Q: The target is small ribosomal subunit protein bS6 from Orientia tsutsugamushi: MRLYELVLIVRPELSSTEIDKLTDELTSIISNYEGKLVKHEYWGMRSLAYKINRNQRAHYIMLAISANNNILQKLKNKIKNNLEIIRSRFIKVKEISQTTSPILKNQSLEQTAIDVTS

The starting nanobody is: EVQLVESGGGLVQPGGSLRLSCAASGFDYSIAAMGWFRQAPGQEREFVALISLLTGGTDYSDSAKGRFTISRDNAKNTVYLQMNSLKPEDTGVYFCAATGRFDERRSPSAVKYWGQGTQVTVSS

Co-folded model of the target and the binder:
């Protein structure tokens, strides 16, 4: 098992419930094959540097995971087959911080209505 | 490991309001949502409301929608249930719950941590 940060860039039309459901599906794959979800963060709705499939904004989600190559391939296949995921990136890391990522530390307010309804 | 401590239950007249609080302490990465279930005597625990710890998205039972509001204060690690327009059928023990996303989150069987429960009685 090795540590990765999986960053998901997801279509802006998804509701909070649909984002939660998507992340549950990926987490289920990880746990079913003896991996672990170490940390998860919602980084919010953000502007894209360039349009991807006519999207100018997207949801950014980070899943920090403990996984082997088998789990990574299963995740990549699931992501490839999901039309809601615009892009994904796996970043191999030596350790995963137990503290809130800096992008979220600048948010001092309770995160509630983060849906961007279409 | 997570410990859940509830407060705010009590006796209230029909049409009244009550605010439940659930303070969470401890740490468990497998927990994706927190919320409330309730149980009337002789009944199974039933889903009331949940809030996602990832997105802050909310989910309500049909009986709660429009009358109850779930919210979270990340600074205090506390989840609240504001109950308005209370009815006698809302009477029961309200349990704070922390659920995993792997199991069906509206089911009591998906709950990993329960609070001790707080009594809510709606009676004239």
């Amino acid at each position: 098992m090795r540590l990765y940060e999986l960053v998901l860039i997801v279509r802006p039309e998804l509701s909070s419930t649909e984002i939660d459901k998507l992340t549950d599906e990926l987490t289920s794959i990880i746990s079913n094959y003896e991996g672990k979800l170490v940390k998860h963060e919602y980084w919010g709705m953000r502007s894209l540097a360039y349009k991807i499939n006519r999207n100018q904004r997207a949801h950014y989600i980070m899943l920090a995971i403990s996984a082997n190559n088998n789990i990574l391939q299963k995740l990549k296949n699931k992501i490839k087959n999901n039309l809601e995921i615009i892009r994904s990136r796996f970043i191999k890391v030596k350790e995963i911080s137990q503290t809130t990522s800096p992008i979220l530390k600048n948010q001092s307010l309770e995160q509630t209505a983060i849906d961007v309804t279409s | 490991e997570v410990q859940l401590v509830e407060s705010g239950g009590g006796l209230v007249q029909p049409g009244g309001s009550l605010r439940l609080s659930c303070a969470a302490s401890g740490f468990d990465y497998s927990i994706a949502a927190m919320g409330w279930f309730r149980q009337a005597p002789g009944q199974e625990r039933e889903f009331v409301a949940l809030i996602s710890l990832l997105t802050g998205g909310t989910d309500y039972s049909d009986s709660a929608k429009g009358r109850f509001t779930i919210s979270r204060d990340n600074a205090k690690n506390t989840v609240y249930l504001q109950m308005n327009s209370l009815k006698p059928e809302d009477t029961g023990v309200y349990f704070c719950a922390a659920t995993g996303r792997f199991d069906e989150r509206r089911s009591p069987s998906a709950v990993k941590y329960w609070g001790q429960g707080t009594q809510v009685t709606v009676s004239s």

None of these binders has been made or assayed, so every structure and outcome is a prediction.

Numbering straight along each chain, binder residues D28 in CDR1 and L53 in CDR2 have no steady hold on the target. How does D28→T with L53→G change binding?

A: It leaves predicted binding about as is, so the start remains the running best. The nanobody sits differently, but T28 finds no lasting partner and G53 only grazes target H40.

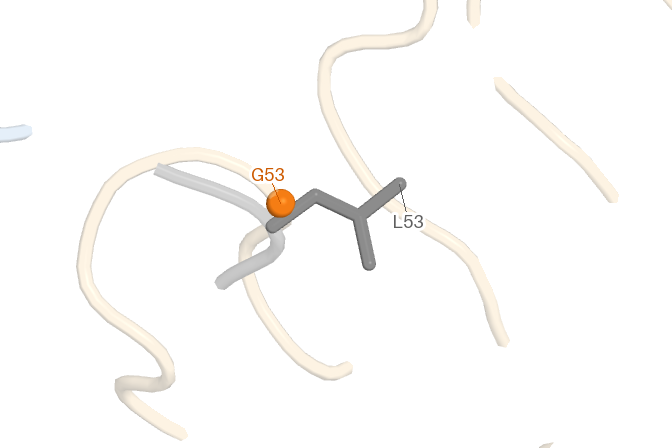
L53→G is shown with the old side chain gray and the new residue orange; target residues, blue in close-ups, are too distant to appear. In every panel, a dashed line is a polar contact in that particular model; some don't hold up in repeat predictions, and the text doesn't count them.

Q: Binder F102 in CDR3 also lacks a steady contact. Judge the F102→P mutant: does binding drop?

A: Yes, predicted binding drops sharply, and no reliable pose emerges. Proline restricts the backbone and removes its amide hydrogen, so it may distort the loop.

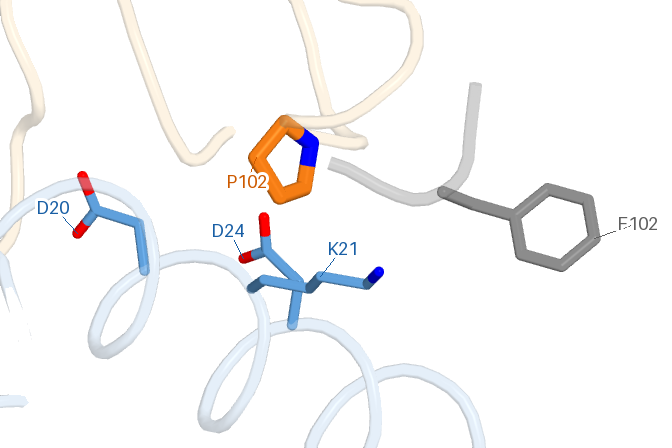
F102→P is shown with target D20, K21 and D24, the old binder overlaid on the new pose.

Q: Binder R101 forms a salt bridge with target D24. Is binding impaired by R101→N?

A: Yes, severely in the prediction, and the nanobody's placement becomes uncertain. Asparagine is short and neutral, so it probably cannot replace arginine's charge pairing with that helical aspartate.

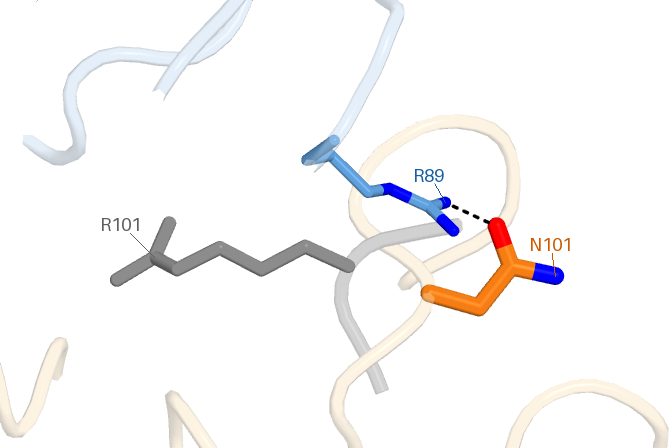
R101→N is shown with target R89, the old binder overlaid on the new pose.

Q: Does L53→G with F102→W, replacing two binder residues without steady contacts, undermine what the running best does well?

A: No, it is predicted to build on it, and this mutant becomes the running best. The pose shifts, with G53 just brushing target H40. W102 lies against target D20, K21 and D24 and makes a backbone hydrogen bond to D24, while binder D103 gains a salt bridge to target K21. The broad indole plausibly covers this helix better than phenylalanine, though neither mutation is tried alone.

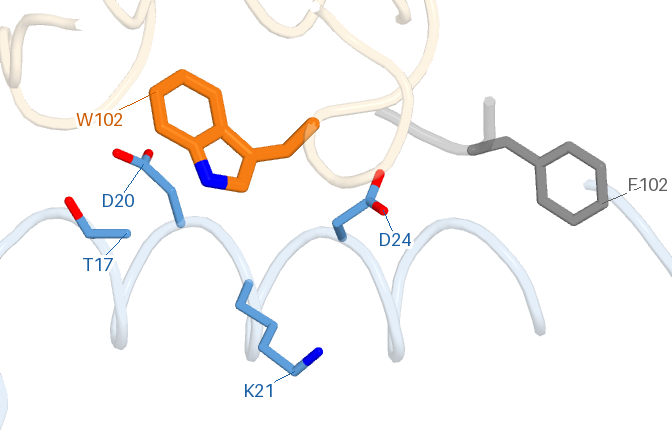
F102→W is shown with target T17, D20, K21 and D24, the old binder overlaid on the new pose.

Q: Binder L54 nestles among target T23, H40, E41, Y42 and I61. What's the likely effect of L54→E?

A: Likely a large loss in binding, with no dependable pose predicted. Leucine seems to fill a sheltered spot where helix meets strands, and glutamate would bury a charge there, close to target E41.

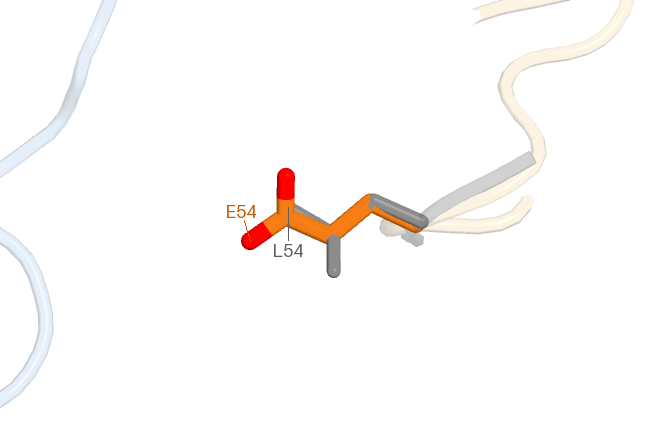
L54→E is shown with the old binder overlaid on the new pose and no target residue in range.

Q: Binder D28 still has no steady partner. Briefly, how does D28→T alone change binding?

A: Predicted binding stays about level, and the mutation is not kept. T28 makes no lasting contact either. Binder Y29 gains packing on target L37, and binder T55 a backbone hydrogen bond to target Q111, but R101 and W102 lose contacts with target D24. These changes may cancel out.

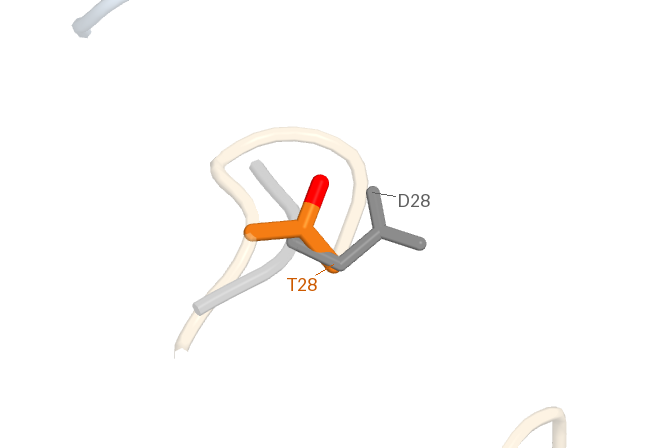
D28→T is shown with no target residue in range.

Q: Binder D103 pairs with target K21 but sits near the like-charged D24, while binder E104 has no steady contact. Judge D103→K with E104→G: does binding drop?

A: No, predicted binding climbs, and both mutations join the running best. K103 makes a backbone hydrogen bond to target D24, and G104 stays free. Removing two acids near an acidic helix may outweigh the lost salt bridge, but the two contributions cannot be separated.

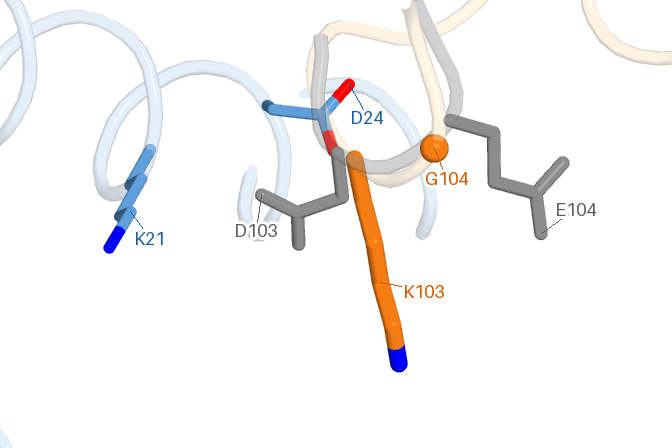
D103→K and E104→G are shown with target K21 and D24.

Q: Binder R101 packs and pairs with target D24, and W102 covers target D20, K21 and D24. Is binding impaired by R101→Y with W102→R?

A: Yes, it is predicted to be badly impaired, with no trustworthy pose. An arginine one position along apparently cannot make up for removing both the original salt bridge and the indole.

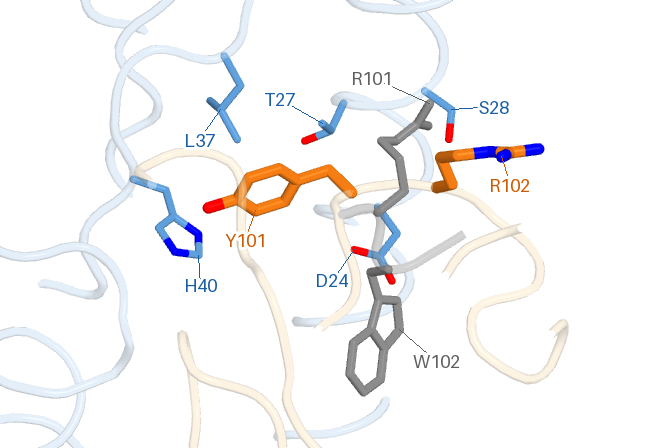
R101→Y and W102→R are shown with target D24, T27, S28, L37 and H40, the old binder overlaid on the new pose.

Q: Binder G53 grazes target H40, and W102 rests on the target helix. Does G53→S with W102→P undermine the running best?

A: Yes, it heavily undermines predicted binding. S53 still skims H40, but P102 has no steady contact. Binder R101 gains contacts with target T27 and H40 while losing its packing on D24, and K103 loses its hydrogen bond there. Proline is the likelier cause, given its earlier effect alone.

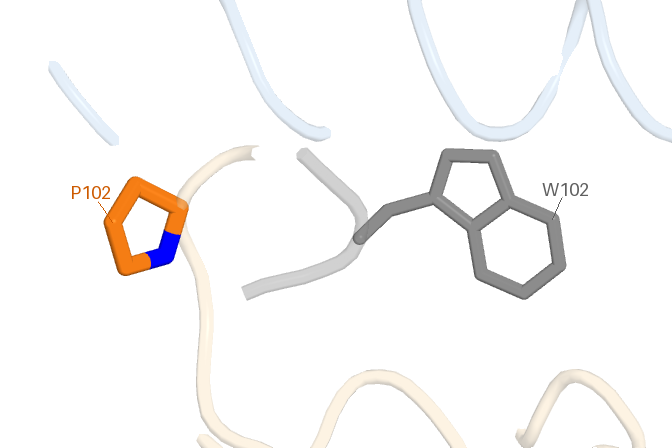
W102→P is shown with the old binder overlaid on the new pose and no target residue in range.

Q: Binder Y29 leans on target V38 and K39, and binder S52 hydrogen-bonds to target D20. What's the likely effect of Y29→F with S52→K?

A: Likely a steep loss in binding, and the prediction settles on no clear pose. Lysine may be too long for serine's place despite its complementary charge, though the missing tyrosine hydroxyl could also matter.

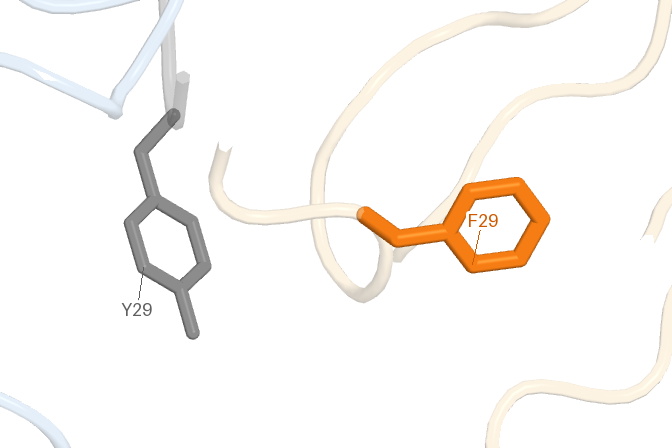
Y29→F is shown with the old binder overlaid on the new pose and no target residue in range.

Q: Binder I31 only brushes target H40, while binder T55 fits against target S16, I19 and D20 and hydrogen-bonds to D20. How does I31→Y with T55→Y change binding?

A: It greatly erodes predicted binding and leaves the pose unresolved. Either large ring could crowd the interface, particularly in threonine's snug position.

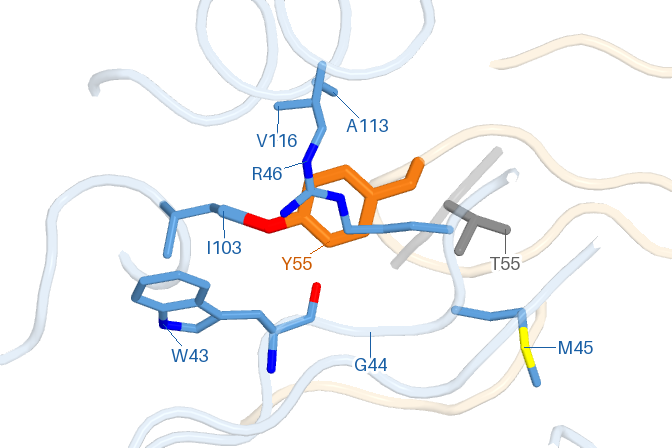
T55→Y is shown with target W43, G44, M45, R46, I103, A113 and V116, the old binder overlaid on the new pose.

Q: Binder S30 has no steady partner, and G53 hardly reaches target H40. Judge S30→G with G53→S: does binding drop?

A: No, it holds steady in the prediction, and the running best is unchanged. G30 stays free and S53 skims H40. Nearby contacts reshuffle, with binder Y29 trading target V38 for Q98 and T100. Serine thus seems tolerable at 53, which strengthens the case against proline in the earlier pair.

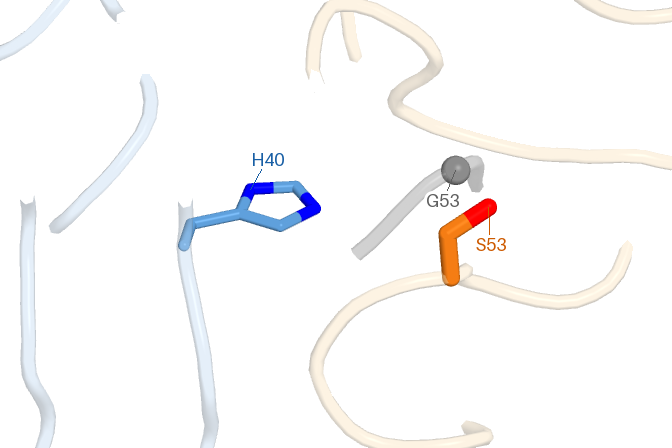
G53→S is shown with target H40.

Q: Binder W102 spans target D20, K21 and D24. Is binding impaired by W102→H?

A: Yes, computed binding is far weaker. The pose shifts, H102 holds no steady contact, and binder R101 and K103 lose packing and a hydrogen bond, respectively, at target D24. The smaller, more polar ring probably cannot seat CDR3 on the helix as tryptophan does.

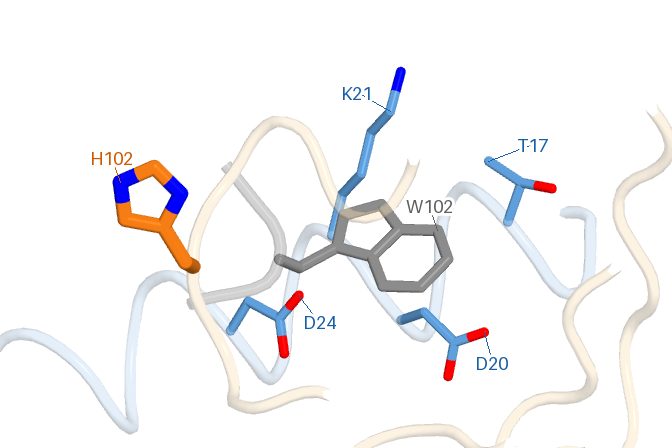
W102→H is shown with target T17, D20, K21 and D24.

Q: Binder T55 sits against target S16, I19 and D20. Does T55→H undermine what the running best does well?

A: Yes, predicted binding suffers greatly, with no convincing pose. Histidine can form hydrogen bonds, but its ring probably does not fit where compact threonine reaches D20.

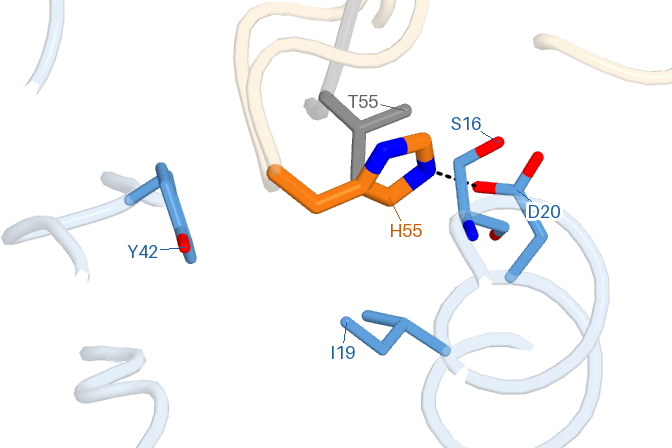
T55→H is shown with target S16, I19, D20 and Y42.

Q: Binder A32 in CDR1 has no steady contact, while W102 packs along the helix and has its backbone hydrogen bond to target D24. What's the likely effect of A32→R with W102→Y?

A: Likely a loss in binding. In a shifted pose, R32 hydrogen-bonds to target T23, H40 and the backbone of D20. Y102 touches target T17, D20, K21 and D24 but lacks the backbone bond. Binder T55 loses its hold on D20, and R101 its packing on D24, so the new contacts may displace more useful ones. Neither mutation can be singled out.

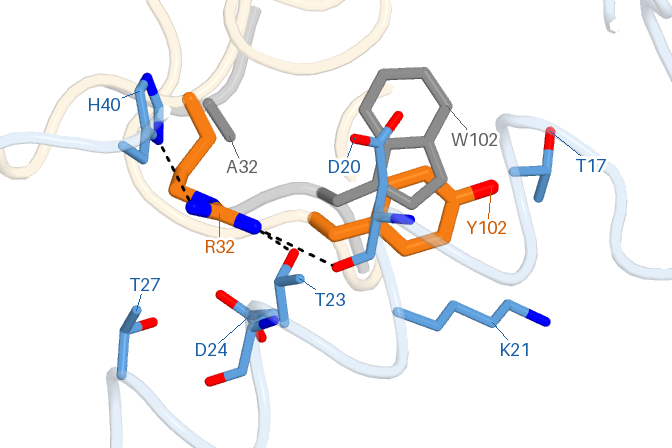
A32→R and W102→Y are shown with target T17, D20, K21, T23, D24, T27 and H40, the old binder overlaid on the new pose.

Q: Binder T55 hydrogen-bonds to the acidic target D20. How does T55→K change binding?

A: It sharply erodes predicted binding, and the nanobody cannot be placed with confidence. As with tyrosine and histidine, size is the probable problem, and an opposite charge does not appear to compensate.

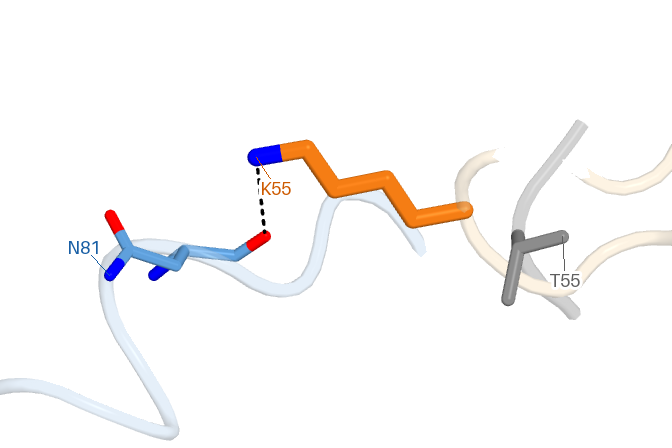
T55→K is shown with target N81, the old binder overlaid on the new pose.

Q: Binder D28 remains without a steady contact. Judge D28→T now that K103 and G104 are present: does binding drop?

A: No, predicted binding climbs, and this becomes the running best. T28 still has no lasting partner. Binder F27 and Y29 gain packing on target Q98, and Y29 forms a backbone-to-backbone hydrogen bond with target H40, while Y29 leaves target V38 and W102 leaves target K21. CDR1 may settle differently, but the contacts don't explain why the mutation helps only in this background.

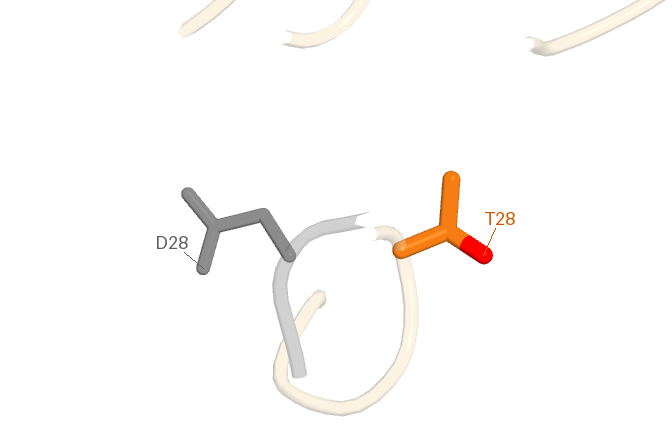
D28→T is shown with the old binder overlaid on the new pose and no target residue in range.

Q: Which design ranks best overall?

A: The one carrying D28→T, L53→G, F102→W, D103→K and E104→G. It is predicted to bind far better than the start, with a confidently modelled interface.

Its sequence is: EVQLVESGGGLVQPGGSLRLSCAASGFTYSIAAMGWFRQAPGQEREFVALISGLTGGTDYSDSAKGRFTISRDNAKNTVYLQMNSLKPEDTGVYFCAATGRWKGRRSPSAVKYWGQGTQVTVSS

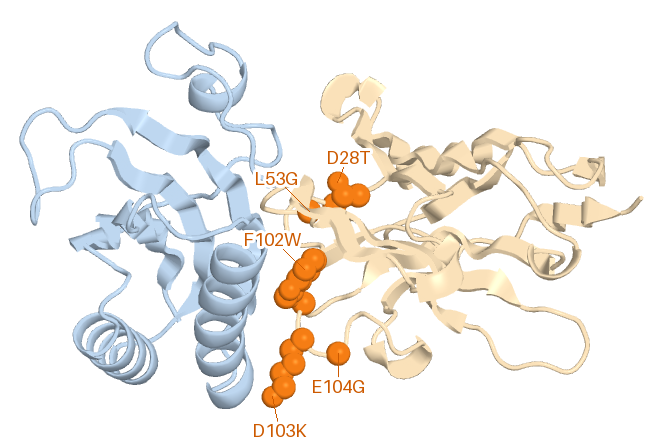
The final complex is shown with the target pale blue, the binder pale orange and the side chains that differ from the start as orange spheres.

Q: What does this target want from a binder?

A: The predictions favor a close fit around target D20 and D24 on the helix. Small hydroxyl side chains, binder S52 and T55, hydrogen-bond to D20. Binder R101 supplies a long, positive partner for D24, and W102 lays a broad ring over both aspartates, with the neighboring K103 and G104 preferred as a pair to two acids.

Hydrophobic binder L54 fits between the helix and the strands. In CDR1, F27 and Y29 cover target V38, K39 and the loop around Q98, while backbone hydrogen bonds hold target H40. Binder T28 seems to help indirectly, depending on the rest of the sequence.

On the binder, the predictions disfavor an acid at 54, bulky or long side chains at 55, losing the arginine at 101, and proline or histidine at 102. Added positive charge is not enough by itself, and it appears useful only where it preserves the fit around the two aspartates.